Minibinder design against a Hibiscus syriacus mitochondrial transcription termination factor

The target was the mitochondrial transcription termination factor family protein, putative isoform 2, from Hibiscus syriacus, possibly just one domain of it.

Target sequence: MKRCPRLMGYNPCDILSPNINTLLDNGVAKCNIASAICSMPITFVTSPNKFKVKVEEAKEMGFDPSKRMFMVALYAMSMISKPTFKSKVEAFKNFGWTEEDVSGALHRCPKFMLVSEDKSMVMMDFLVNKMGFPSSVIVKRPQVLRGA

Starting binder: MKEEEEEEEDELLDKFFILAFKLYERNKKNPKNKKKNKKEIKELKKLLIKLFKKADVNDADEYEEIIEDIFKTDDNDEAIKKVLKLGKKLILK

Predicted starting complex, target first:
């Protein structure tokens, strides 16, 4: 019911049904869809064509549609632009992360990409340049970025 | 069994990284205010002890000497450097 204010001018079947069907067609479990509608409803507030593109992008990044993390990944991708995402990826790669490191961190905690680039890079500078850790030290625990 | 220990160690590592970073940022902003960091340094020392016990190192006598030196260090900036140095050694091991 978080969409009640927007329902005054909308038919909910016209907005939610196509995006729900896209998820079902890709093998997303009904329970994971229902959970995402309740907890991350803004993920679904987009055109069907844009939503299909996001679903395909998440699959190309290696997220499994059958897993609960798939909807978290879609949420994170819906909250930042492609240029912003690319800029953050390049910033981590400049600290020495490989493509595999970026993918691994994303699969562990997609929401780490919602942390501002400035905050992420200050933490990375501290870990690598002040403490002397290898840049990969938090690839397995990217949630550390969210705690700063 | 092993998975549960790894998750608890990961939580300790997360707390250590976050607190170490916060202390570093505070010291950078206010390098002369030494009283400001005493509480966090005490907490960082507690996390270090927990990390040491979880590491279950074979050469415990070596680490015991380092830990005693850290607890005898009165200067907060020196204590922070020693805690972070030992923490790094325990984490990278």
């Amino acid at each position: 019911m978080k969409r009640c204010p927007r329902l005054m001018g909308y038919n909910p079947c016209d907005i939610l049904s196509p995006n729900i069907n896209t998820l079902l067609d890709n093998g997303v479990a009904k329970c994971n869809i229902a959970s995402a509608i309740c907890s991350m409803p803004i993920t679904f507030v987009t055109s069907p064509n844009k939503f299909k593109v996001k679903v395909e992008e998440a699959k190309e990044m290696g997220f499994d549609p059958s897993k609960r993390m798939f909807m978290v990944a879609l949420y994170a991708m819906s909250m930042i632009s492609k240029p912003t995402f690319k800029s953050k990826v390049e910033a981590f790669k400049n600290f020495g992360w490989t493509e595999e490191d970026v993918s691994g961190a994303l699969h562990r905690c997609p929401k780490f990409m919602l942390v501002s680039e400035d905050k992420s890079m200050v933490m990375m500078d501290f870990l690598v340049n002040k403490m002397g850790f290898p840049s990969s030290v938090i690839v397995k625990r990217p949630q550390v970025l969210r705690g700063a | 069994m092993k998975e549960e220990e790894e998750e608890e160690e990961d939580e300790l590592l997360d707390k250590f990284f976050i607190l170490a970073f916060k202390l570093y940022e505070r010291n950078k902003k206010n390098p002369k205010n030494k009283k400001k960091n005493k509480k966090e340094i005490k907490e960082l020392k507690k996390l270090l002890i927990k990390l040491f016990k979880k590491a279950d190192v074979n050469d415990a006598d070596e680490y015991e000497e380092i830990i005693e030196d850290i607890f005898k260090t009165d200067d907060n900036d020196e204590a922070i450097k020693k805690v972070l140095k030992l923490g790094k050694k325990l984490i990278l091991k």

All structures and effects on binding here are a model's predictions, plausible guesses rather than measurements.

The first trial changed the binder's K to F at position 88, in helix 4. The model could not place the starting binder reliably, so K88 had no defined partners. When F was introduced, the predicted complex was weaker, and the starting design remained the baseline. The variant's placement was also uncertain, leaving no contacts to explain the result.

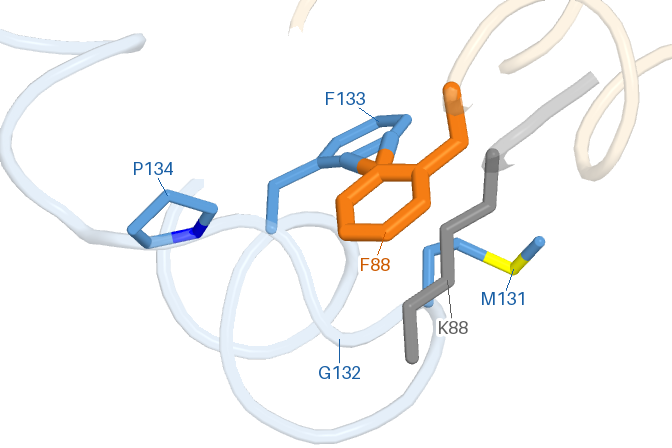
K to F at binder position 88 near target M131, G132, F133 and P134, with the old side chain gray, the new one orange and target residues blue. Throughout, dashed lines are the polar contacts of just the one model drawn; a bond that most other predictions lack is treated as absent in the text.

Trial 2 changed I to V at position 91, another helix 4 residue without defined partners. This strengthened predicted binding and became the baseline. The binder now had a credible placement, with V91 against target F133. The shorter side chain may have fitted more easily beside that ring.

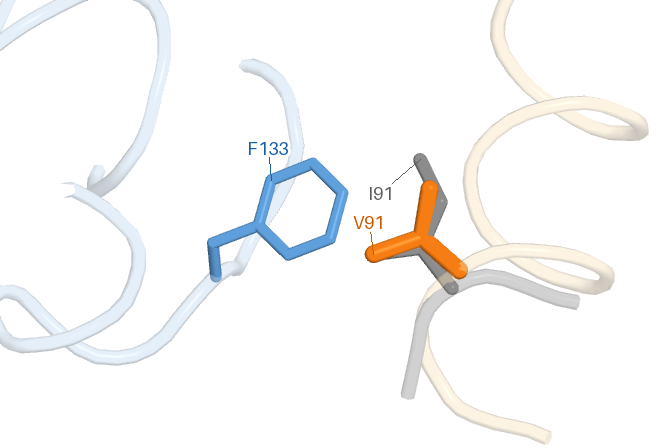
I to V at position 91, with target F133.

Trial 3 changed D to S at position 10 and F to L at position 17, both in helix 1. D10 had formed a salt bridge with target R141, and F17 had touched target L127, F133, R141 and V144. Predicted binding went up, and both substitutions entered the baseline. S10 hydrogen-bonded to R141, including through backbone, while L17 lay against target M131, F133 and V144. Leucine may suit this hydrophobic patch better than a rigid ring, but neither change was tested alone.

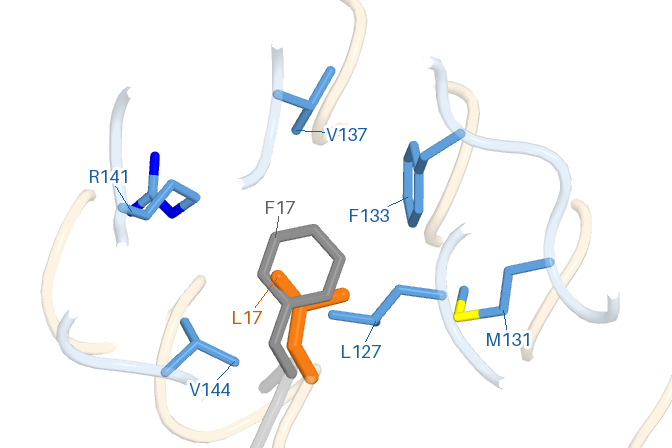
F to L at position 17, with target L127, M131, F133, V137, R141 and V144.

Trial 4 changed L to R at position 84 and K to L at position 88. L84 had rested on target F126 and M131. K88 had lain along target M131, G132 and F133, hydrogen-bonding to the M131 and G132 backbone. The modelled complex was weaker, so the baseline stayed. R84 only grazed the target, L88 had no lasting contact, and binder L17 and L92 lost M131 and F133 respectively, though V91 gained target V137. Putting charge on a hydrophobic patch and removing lysine's hydrogen-bonding amine could each have hurt.

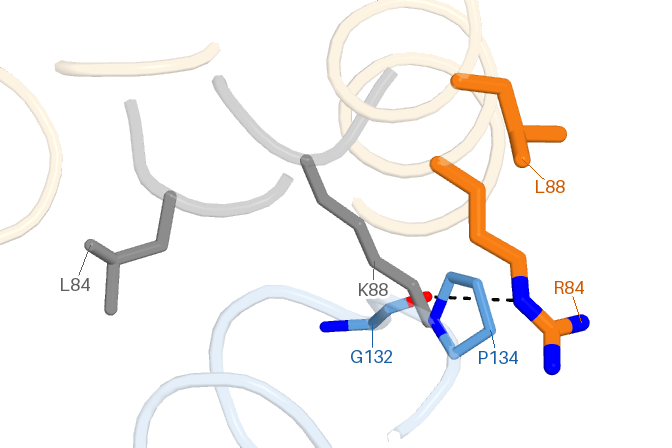
L to R at position 84 and K to L at position 88, with target G132 and P134 and the old binder overlaid on the new pose.

Trial 5 changed F to V at position 21, where the helix 1 ring had touched target V122, M123, F126 and A148. This greatly weakened predicted binding and was dropped. The model could no longer place the binder with confidence, probably because valine was too small to fill that hydrophobic site.

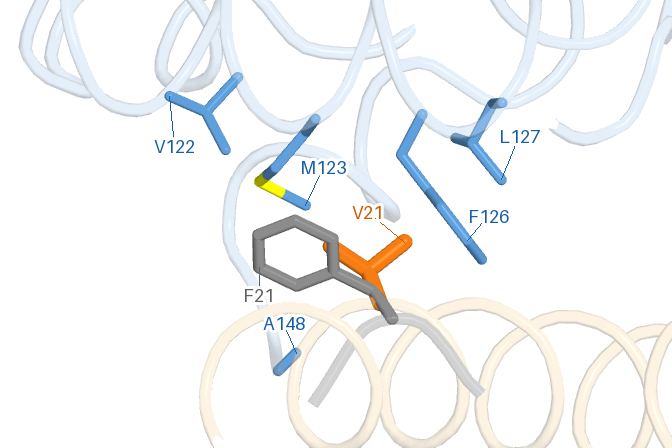
F to V at position 21, with target V122, M123, F126, L127 and A148.

Trial 6 changed I to K at position 49, in helix 2, and I to F at position 80, in helix 4. Neither isoleucine had consistently touched the target. Computed binding went up, and the pair joined the baseline. The new residues also stayed off the interface, although binder E25 now met target V122. Any benefit was presumably indirect and could not be assigned to either substitution.

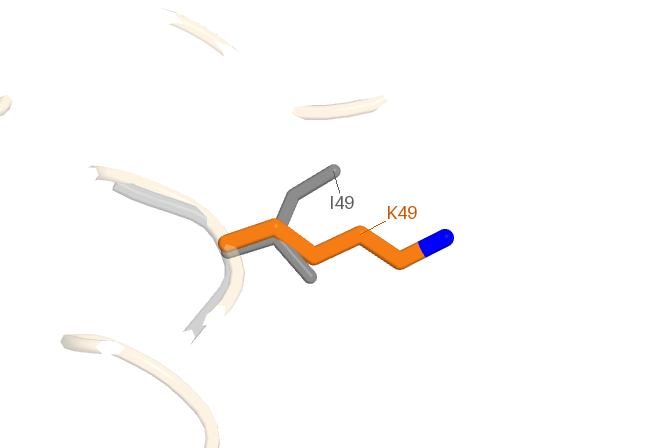
I to K at position 49, with no target residue close enough to draw.

Trial 7 changed F to L at position 21 and V to W at position 91. F21 had covered target V122, M123, F126 and A148, and V91 had touched target F133. With these introduced, the predicted complex was much weaker, and the baseline was kept. L21 reached L127 but lost V122, while W91 still met F133. Binder Y24 and F80 gained contacts, but D14, L17 and E25 lost some. Losing the ring at 21, adding bulk at 91, or both may have shifted the fit.

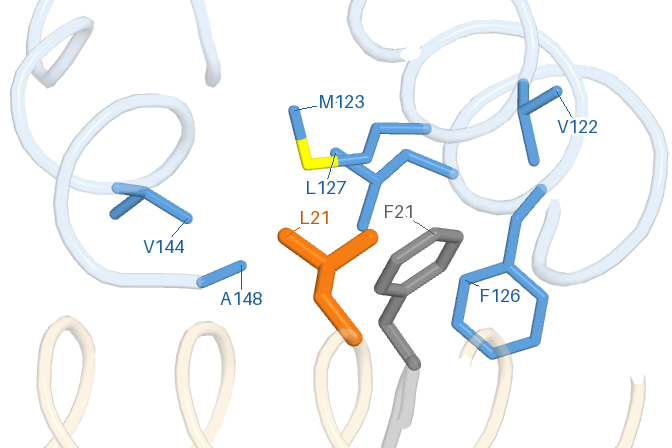
F to L at position 21, with target V122, M123, F126, L127, V144 and A148.

Trial 8 changed K to R at position 39, a helix 2 site with no regular target contact. This left predicted binding about as it was and was not adopted. R39 likewise stayed clear of the target and preserved the charge.

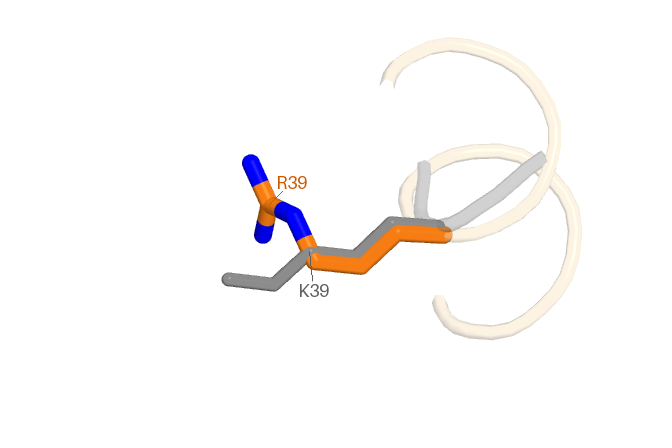
K to R at position 39, with no target residue within drawing range.

Trial 9 changed L to Y at position 92, where the helix 4 leucine had leaned on target F133. Predicted binding went down, so L92 stayed. Y92 instead touched target P134 and hydrogen-bonded to the target G132 backbone, while binder K88 lost its own bond to G132. The larger, more polar residue may have disturbed a good fit against this loop.

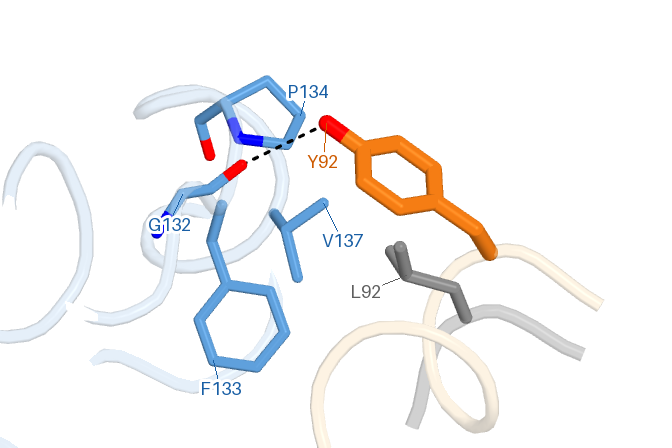
L to Y at position 92, with target G132, F133, P134 and V137.

Trial 10 changed E to K at position 78, a helix 4 residue off the interface. The modelled complex was essentially no different, and the baseline stood. K78 made no persistent target contact either, which probably explains why reversing the charge mattered little.

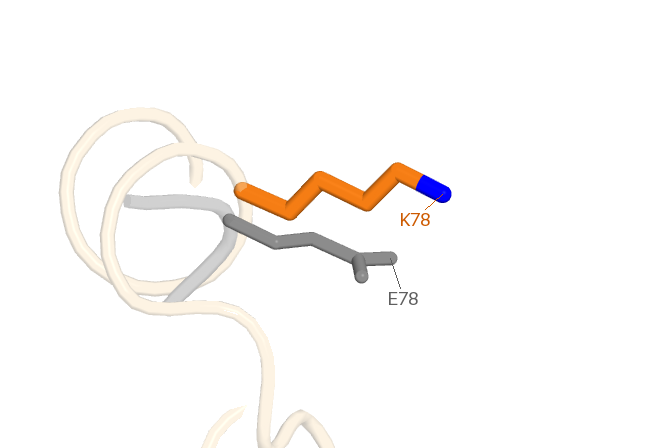
E to K at position 78, with no target residue near enough to show.

Trial 11 changed L to V at position 92, again replacing the leucine beside target F133. This sharply weakened predicted binding and was discarded. V92 merely brushed target P134. Binder V91 gained target V137, but L17 lost target M131 and K88 lost its G132 hydrogen bond. Valine was probably too short to reach F133.

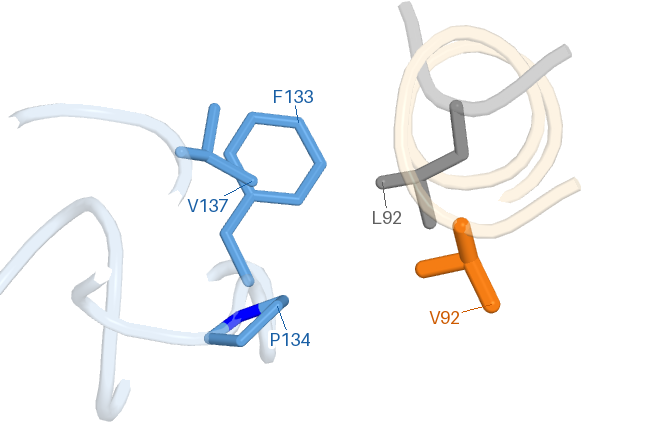
L to V at position 92, with target F133, P134 and V137.

Trial 12 changed A to V at position 20 and L to M at position 84. Both had touched target F126, and L84 had also touched target M131. Computed binding went down, and neither was kept. V20 and M84 each contacted F126 and M131, but binder L17 lost M131 and E25 lost V122. The replacements may have crowded this shared patch.

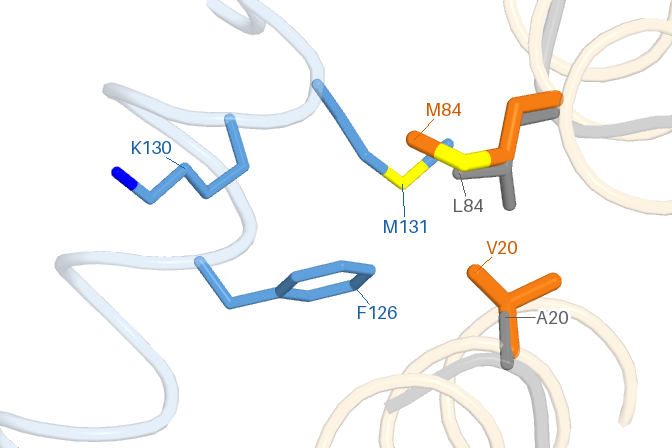
A to V at position 20 and L to M at position 84, with target F126, K130 and M131.

Trial 13 changed L to I at position 13, where helix 1 lay against target R141. With isoleucine introduced, the predicted complex was tighter, and this became the baseline. I13 still touched R141, and binder K88 lost its hydrogen bond to the M131 backbone, so the contacts did not explain the gain.

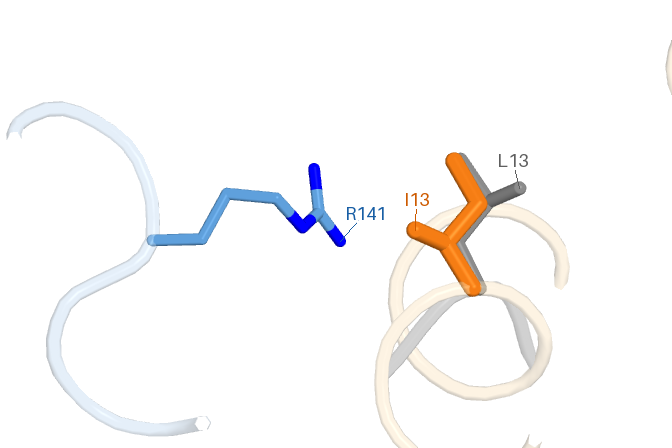
L to I at position 13, with target R141.

Trial 14 changed D to W at position 14 and K to M at position 88. D14 had formed a salt bridge with target R141, hydrogen-bonded to target Q143 and touched target V144. K88 had run along target M131, G132 and F133, bonding to the G132 backbone. The pair greatly weakened predicted binding and was dropped. No reliable placement remained, plausibly because polar anchors on both helices were removed together.

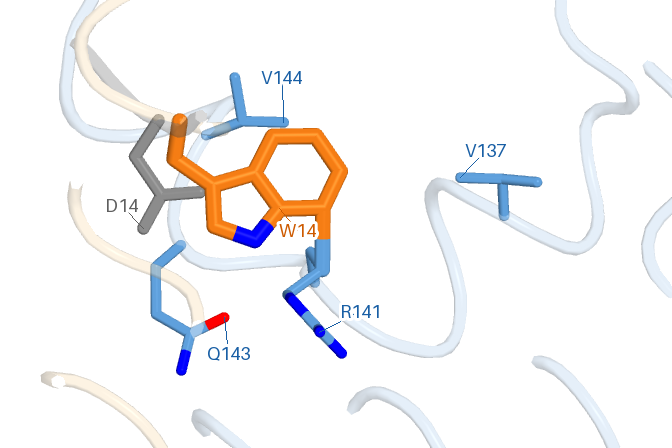
D to W at position 14, with target V137, R141, Q143 and V144.

Trial 15 changed K to L at position 22 and L to Y at position 92. K22 had skimmed target G147, and L92 had contacted target F133. Predicted binding went down, leaving the baseline in place. L22 only brushed target G147 and A148, Y92 touched F133 and P134, and binder L17 lost M131. Given trial 9, tyrosine was the likelier cause, even though it reached F133 here.

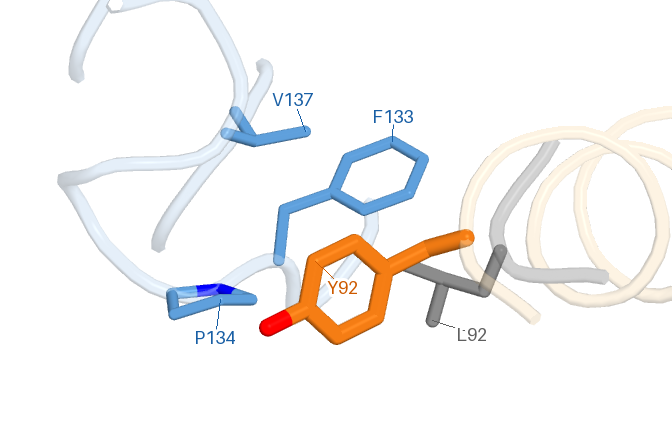
L to Y at position 92, with target F133, P134 and V137.

Trial 16 changed S to E at position 10 and K to W at position 88. S10 had hydrogen-bonded to target R141, and K88 had lined the target's M131 to F133 stretch. The modelled complex was much weaker, and neither substitution was retained. E10 hardly reached R141 despite its opposite charge. W88 kept F133 and a G132 backbone bond but lost M131, while binder L17 lost L127 and M131, and L84 lost F126. Either larger side chain may have pushed the hydrophobic surfaces apart.

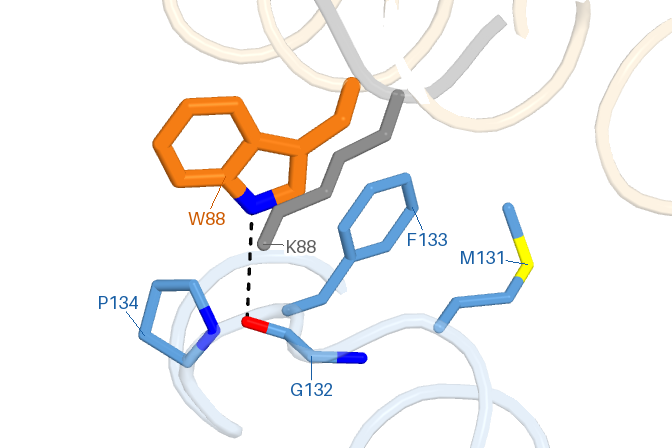
K to W at position 88, with target M131, G132, F133 and P134.

Trial 17 changed E to D at position 25, a helix 1 residue by then only grazing target V122. This left predicted binding roughly as it was, and E25 stayed. D25 was equally peripheral, so its shorter reach probably mattered little.

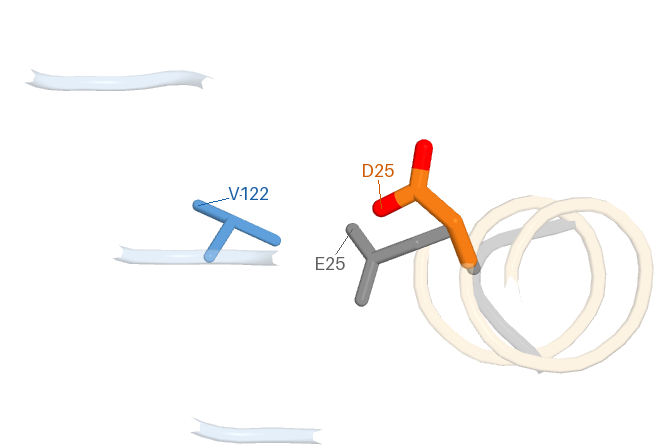
E to D at position 25, with target V122.

The best design was the baseline from trial 13. It carried D to S at position 10, L to I at 13, F to L at 17, I to K at 49, I to F at 80 and V in place of I at 91. Its interface was confidently modelled, and its predicted binding was far better than that of the starting design.

Final binder: MKEEEEEEESELIDKFLILAFKLYERNKKNPKNKKKNKKEIKELKKLLKKLFKKADVNDADEYEEIIEDIFKTDDNDEAFKKVLKLGKKLVLK

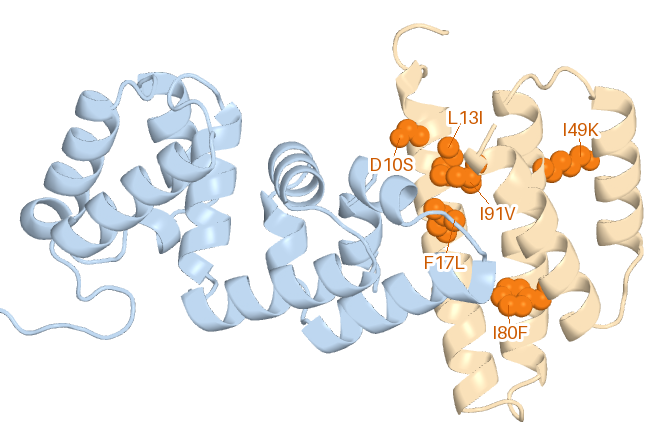
The whole final complex, with the target pale blue, the binder pale orange and side chains that differ from the start as orange spheres.

The predictions favored a closely fitted hydrophobic face on binder helices 1 and 4. Aromatic F21 covered target V122, M123, F126 and A148, and L17 met L127, M131, F133 and V144. Around them, binder I18 touched target V144 and G147, while small A20, Y24 and L84 surrounded target F126. Target F133 was best served by the modest aliphatic side chains of V91 and L92.

The favored polar groups flanked this face. Small S10 and acidic D14 engaged target R141, with I13 alongside and D14 also bonding to Q143. K88 offered both a long nonpolar stem and a hydrogen bond to the target G132 backbone.

The predictions argued against valine at 21 and against either valine or tyrosine at 92. Every design replacing K88 also fared worse, although only the uncertain first trial tested that alone. Bulkier residues at 10, 14, 20 and 91, and R or M at 84, appeared only in losing pairs, so those warnings were tentative. The substitutions tried at 25, 39 and 78 made little predicted difference.